How does a helix get a grip on a surface built mostly from strands? Such a surface presents greasy side chains alongside polar backbone groups, and a binder that covers those groups must compensate them for the water they lose. That is the problem posed by our target, a bacterial DUF3275 domain-containing protein.

Target sequence: MSIRINGTLVIKEIKGANGKFCVGDLTTPIGEFKVKEPILDQFSEGRYEGEFLVENFYLSSYIWRGKSTTDIRAKVMEIFLDTVDEGKIEDVPTEPDPIATEPTAAANQAGQSDIPVPAALVQEHENQDPVFQELLELFGADLADLVWVSKDVKLDPTVDRAVFRSQRDRLKEMGYVFDAKSQGWSRKEE

We begin with a 63-residue minibinder, two helices joined by a loop.

Starting design: SERELRRELRRFLREYLYEVAETRRSLVEYMRERGYSEEEIDYYQKIFREEMREIQEMIRALQ

Computed backbone of the complex, before any changes:
């Protein structure tokens, strides 16, 4: 079950111990909600107006700098933007980096790196370039093919959040730019 | 003191309960204006009612 709600999402970039992550403040006619979904990690800091597909609402409590904090959170599944205003947002207290509290992601990546690529997956890709093999491991076959030839890509925000951040960072290294309205990545030709 | 801390936390939880209740009311109005069915509205109302019950139990535990 989901509801499509119009609102304004203010995305803030937070510098965590394991790299940058994003949190959002969603203001709607229904109320104000926190948004902490991985999909935000692709966005730049800024103000985004549009409609938001919300799956669920839940309470979240945590302790930060000695104070107990309780938020109403909205689980945002999709974002449909009308207006994008990227830029620095006024500083506010930050939250702990979710990766610092999620140990299972590191174990999964370590286990994956020790396992040889199955012959069936390798058979689809004759490119033995070390760079391509690195892309294949990080993005999977379909996305690695697109990235290799500099085509547009869209990341899957349902993957492990640490993997998602690594994919984002690798695309940035390769000169890709995220477009908030399409939510796709494209290589700048300048 | 312990009595002062319990009083402060109860006050915070009552303010929060009010906020959750107002959010639920606003949700119902929003969904009706947008043509959602009463079944769809009831789905979200149950979520908010459960959250409100949990807050009320915490307040009772602090008395």
């Amino acid at each position: 079950m989901s509801i499509r709600i119009n609102g304004t999402l203010v995305i803030k970039e937070i510098k965590g111990a394991n790299g940058k992550f994003c949190v959002g403040d969603l203001t709607t006619p229904i109320g104000e909600f926190k948004v902490k979904e991985p999909i935000l990690d692709q966005f730049s800091e800024g103000r985004y107006e549009g409609e938001f597909l919300v799956e669920n609402f839940y309470l979240s409590s945590y302790i930060w700098r000695g104070k107990s904090t309780t938020d109403i959170r909205a689980k945002v599944m999709e974002i449909f933007l009308d207006t994008v205003d990227e830029g620095k947002i006024e500083d506010v207290p930050t939250e702990p980096d979710p990766i610092a509290t999620e140990p299972t992601a590191a174990a999964n990546q370590a286990g994956q790196s020790d396992i040889p690529v199955p012959a069936a997956l390798v058979q689809e890709h004759e490119n033995q370039d070390p760079v391509f093999q690195e892309l294949l491991e990080l993005f999977g076959a379909d996305l690695a093919d697109l990235v290799w030839v500099s085509k547009d890509v869209k990341l899957d925000p349902t993957v492990d959040r640490a993997v998602f951040r690594s994919q984002r960072d690798r695309l940035k290294e390769m000169g890709y730019v995220f477009d908030a309205k399409s939510q796709g990545w494209s290589r700048k030709e300048e | 003191s312990e009595r002062e801390l319990r009083r402060e936390l109860r006050r915070f939880l009552r303010e929060y309960l009010y906020e959750v209740a107002e959010t639920r009311r606003s949700l119902v109005e929003y969904m009706r204006e947008r043509g959602y069915s009463e079944e769809e509205i009831d789905y979200y109302q149950k979520i908010f009612r459960e959250e409100m019950r949990e807050i009320q139990e915490m307040i009772r535990a602090l008395q």

All the structures here are computed, and so is every verdict on whether binding rises, falls or holds; nothing is measured. Each trial makes substitutions in the binder and is compared with the best design so far, the reference.

## Trial 1: Position 27

L27->F ranks far worse than the starting design. In the reference, this leucine in the first helix rests against the target's I30 and F57. The variant cannot be placed reliably, so we can only infer that a rigid, larger ring fits this space poorly.

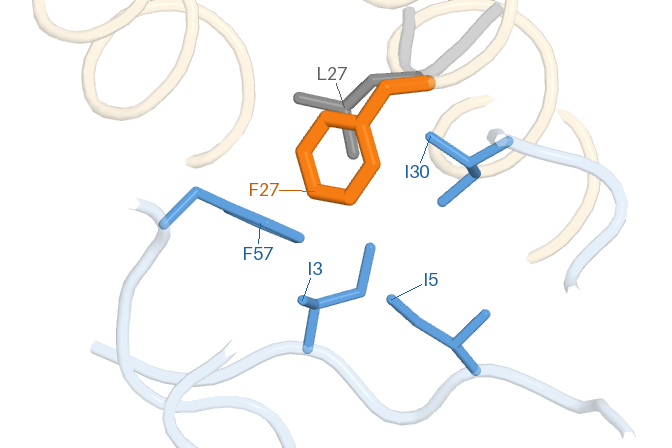
L27->F overlaid on the reference pose near target I30 and F57, with the old side chain gray, the new one orange and target residues blue. In every panel, a dashed line is a polar contact in that particular model; a bond that most other predictions lack is treated as absent in the text.

## Trial 2: Positions 31 and 44

M31->L + Y44->M leaves the ranking essentially unchanged, and the reference stays. Leucine keeps methionine's contact with target I3. On the second helix, M44 still covers target M1, I3 and F57, but gives up tyrosine's hydrogen bonds to the backbone of target M1, S2 and E55. Perhaps nonpolar coverage matters more here than those bonds.

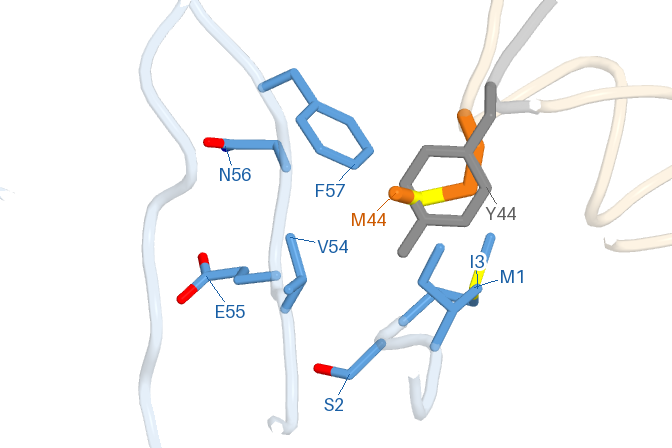
Y44->M beside target M1, S2, I3, E55 and F57.

## Trial 3: Positions 16 and 36

Y16->M + Y36->N is predicted to bind more weakly. Binder Y16 lies across target L59, T70, D71 and I72, hydrogen bonding to the D71 backbone. Y36, in the loop, touches target I3 and bonds to the R4 backbone. With both rings gone, the binding geometry is uncertain, and we cannot divide the blame.

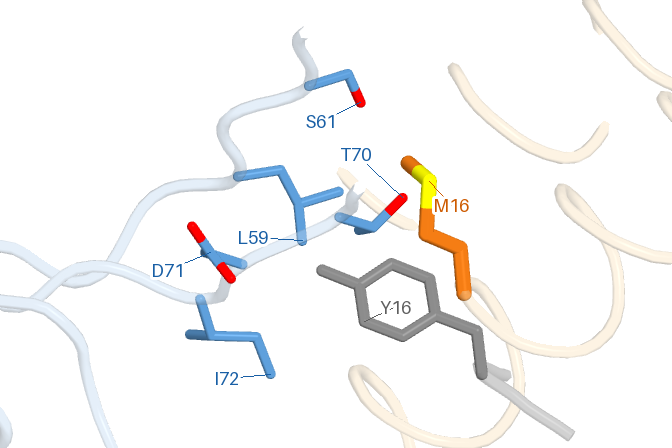
Y16->M near target L59, T70, D71 and I72.

## Trial 4: Positions 12 and 23

F12->Y + T23->I outperforms the reference in silico and replaces it. Where phenylalanine simply leans on target T70, tyrosine makes a hydrogen bond to its backbone. Isoleucine keeps threonine's contact with target F33, offering that ring a wholly nonpolar neighbor. Either change, or both, could explain the gain.

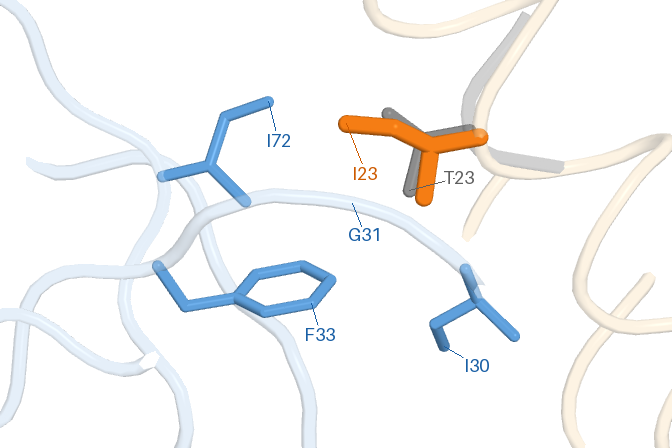
T23->I with target I30, F33 and I72.

## Trial 5: Position 27

L27->K is a much poorer predicted binder. Leucine's contacts with target I30 and F57 give way to an unresolved arrangement. Lysine brings a charge between nonpolar side chains, where shedding its water is probably costly.

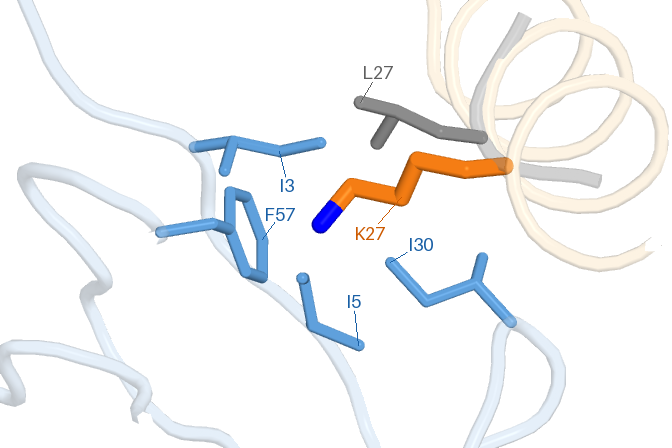
L27->K superimposed on the reference pose, near target I30 and F57.

## Trial 6: Position 27

L27->F, now in the design carrying Y12 and I23, again ranks far worse. No dependable model emerges to replace leucine's fit against target I30 and F57. Since phenylalanine is hydrophobic too, shape seems to matter as well as greasiness.

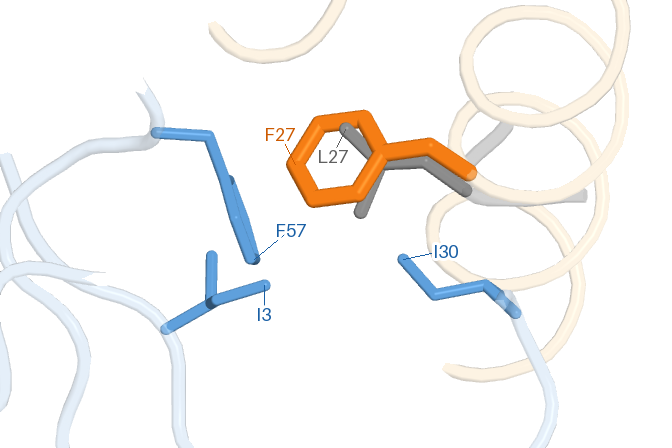
L27->F beside target I3, I30 and F57.

## Trial 7: Positions 30 and 48

Y30->K + F48->Y is expected to reduce affinity sharply. Binder Y30 covers target I3, I5, P29 and I30 while hydrogen bonding to N6, and binder F48 meets target F57. Lysine cannot reproduce that flat surface, and the new hydroxyl at 48 may lack a partner. The variant's placement is too uncertain to separate these explanations.

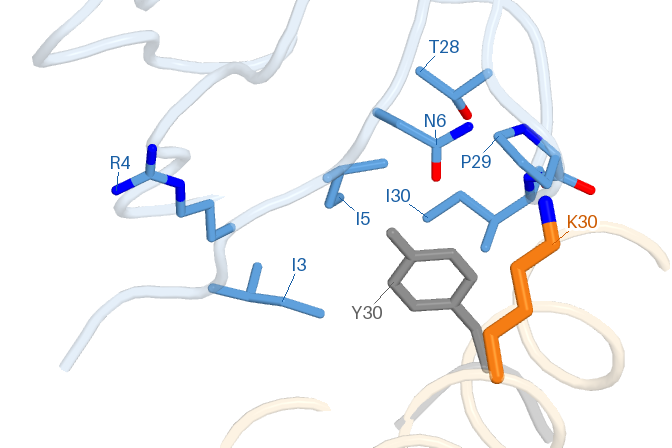
Y30->K overlaid on the reference pose, near target I5, N6, P29 and I30.

## Trial 8: Positions 23 and 48

I23->A + F48->W underperforms badly in silico. The original residues contact target F33 and F57, respectively. Alanine might leave a gap and tryptophan might crowd its neighbors, but without a trustworthy model of the complex, both remain guesses.

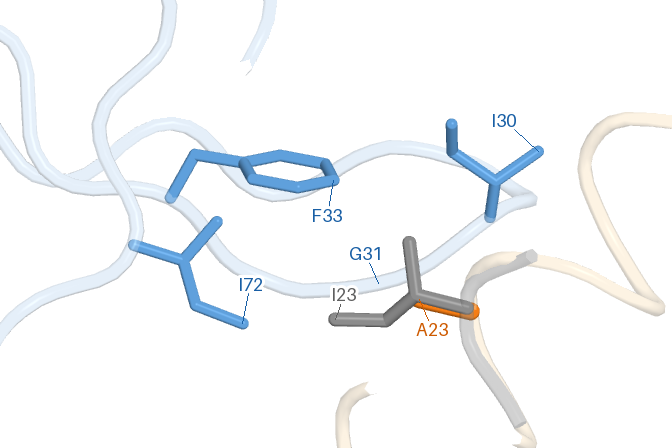
I23->A near target I30, F33 and I72.

## Trial 9: Position 34

R34->D ranks worse. Arginine, late in the first helix, hydrogen bonds to target N6. Aspartate is much shorter, oppositely charged and not a donor, so it probably cannot sustain that bond, although the variant's position is left in doubt.

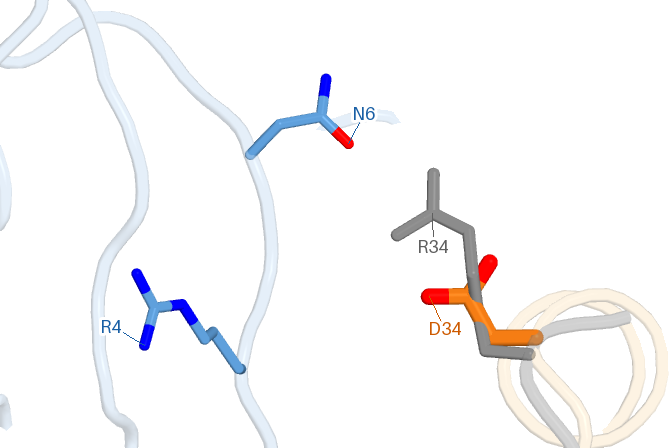
R34->D with target R4 and N6.

## Trial 10: Positions 9 and 26

L9->R + S26->A is predicted to bind more tightly and becomes the reference. L9 has no consistent target contact, whereas arginine reaches target S68. Alanine retains serine's contact with target I30, and is both less polar and a better helix former. Meanwhile, target I72 trades binder Y16 and V20 for F48. Neither substitution can claim the gain alone.

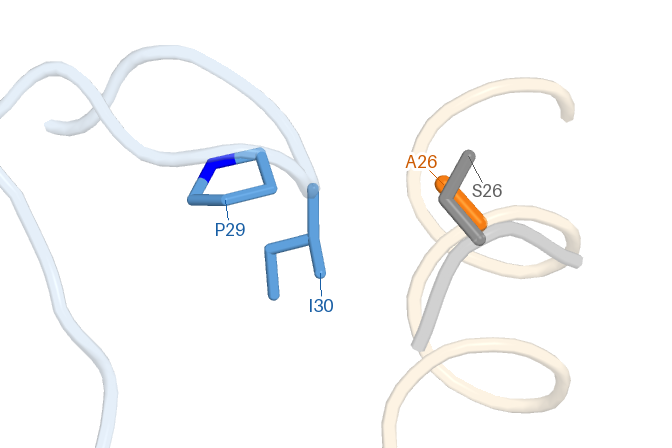
S26->A beside target P29 and I30.

## Trial 11: Positions 12 and 27

With Y12->W + L27->S, the ranking drops steeply. In this reference, Y12 only grazes target T70, while L27 sits against target I30. The variant has no convincing placement. Given the earlier results at 27, small, polar serine is the natural suspect, though tryptophan may contribute.

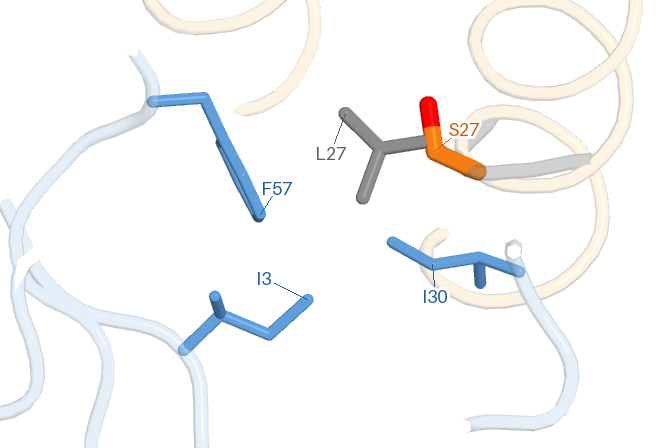
L27->S superimposed on the reference pose, near target I3, I30 and F57.

## Trial 12: Position 51

E51->I is a far better predicted binder, and we carry it forward. The glutamate, on the second helix, touches target Y58 and L59 and hydrogen bonds to the L59 backbone. Isoleucine loses that bond but extends the contact to target F57 and I72. Binder Y16 and V20 also return to I72 as F48 leaves it. Removing a charge from this oily patch plausibly outweighs the lost bond.

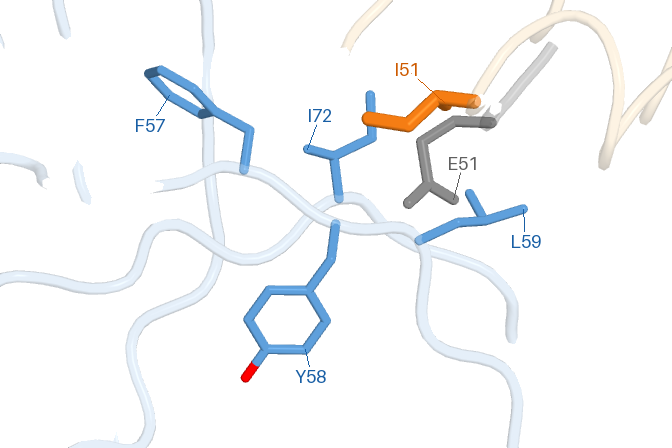
E51->I among target F57, Y58, L59 and I72.

## Trial 13: Positions 48 and 51

F48->M + I51->N ranks about level, so the reference keeps F48 and I51. Methionine holds on to target F57 and exchanges F33 for I72. Asparagine covers less than isoleucine, but still touches target L59 and hydrogen bonds to the F57 backbone. Being uncharged may therefore be what counts at 51, although methionine could be compensating.

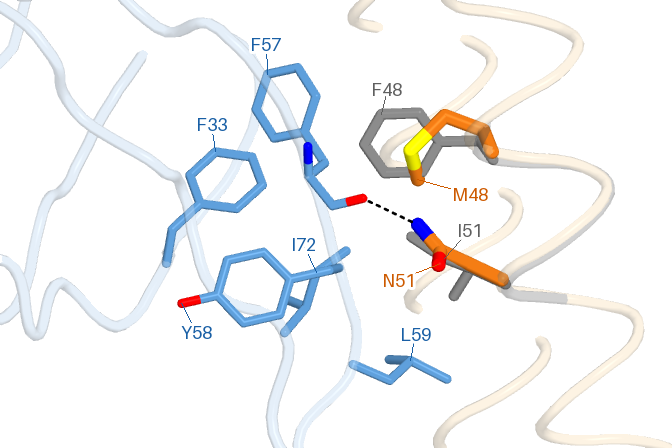
F48->M + I51->N with target F33, F57, Y58, L59 and I72.

## Trial 14: Positions 48 and 54

F48->D + E54->T is predicted to bind far more weakly. Phenylalanine spans target F33 and F57, whereas aspartate scarcely reaches F57. Threonine preserves glutamate's contact with target L59. That points toward 48, where a carboxylate replaces a ring beside aromatic residues, though the pair is not separated.

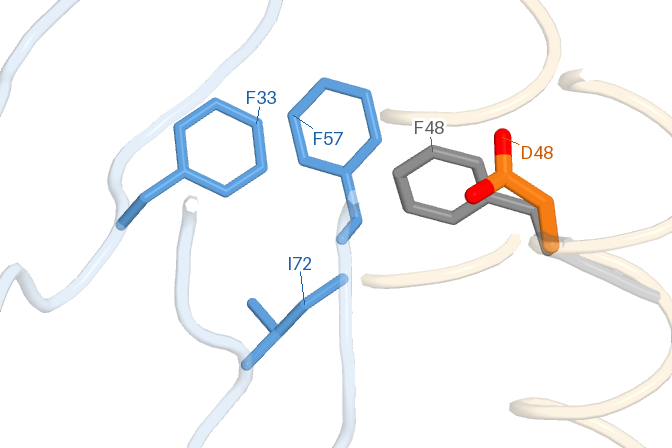
F48->D near target F33, F57 and I72.

## Trial 15: Positions 16 and 42

Y16->L + D42->E makes no appreciable difference to predicted binding and is not kept. Leucine retains target T70 but loses D71, I72 and the hydrogen bond to the I72 backbone. Neither acid at 42 engages the target consistently. New contacts, including binder Y12 with T70 and F48 with I72, may offset the loss. In hindsight, Y36->N may have been the costlier part of trial 3.

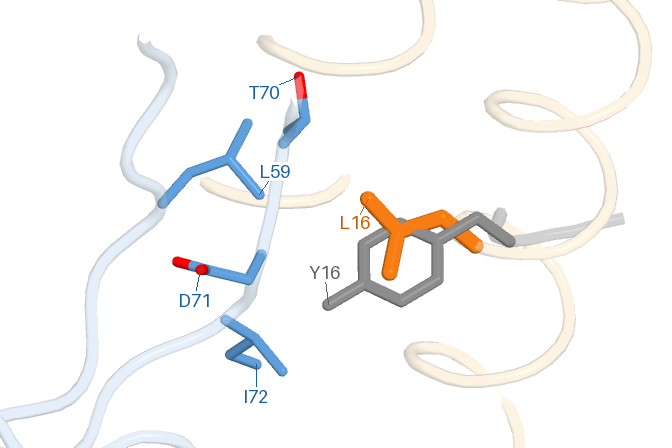
Y16->L beside target L59, T70, D71 and I72.

## What this target wants

The best design comes from trial 12 and carries L9->R + F12->Y + T23->I + S26->A + E51->I. It ranks far better than the start, with a confidently modelled interface.

Final design: SERELRRERRRYLREYLYEVAEIRRALVEYMRERGYSEEEIDYYQKIFREIMREIQEMIRALQ

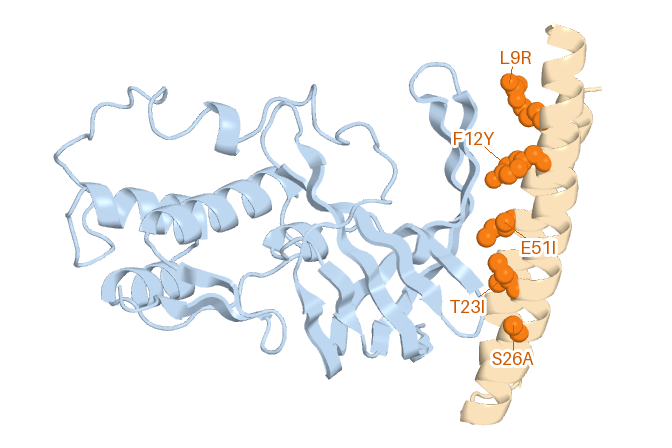
The final complex, with the target pale blue, the binder pale orange and side chains that differ from the start as orange spheres.

The predictions favor a nonpolar center: binder I23, A26 and L27 against target F33 and I30, and binder F48 and I51 against the patch around target F57. Leucine is preferred at 27 over every alternative tried. Removing the glutamate at 51 in favor of isoleucine gives the clearest gain, and methionine at 48 with asparagine at 51 does about as well.

Around that center, the favored design combines packing with hydrogen bonds. Binder Y30 and R34 engage target N6, while Y12, Y16, Y36 and Y44 bond to the target's backbone. Arginine at 34 has direct support; the tyrosines change only in pairs of substitutions, where 16 and 44 appear to accept nonpolar replacements. R9 makes no steady contact in the final model, so its role is unclear.

The predictions argue against a ring or a charge at 27 and against acids at 34 and 51. Less directly, they discourage shrinking 23, losing the tyrosines at 30 and 36, and making 48 bulkier or charged.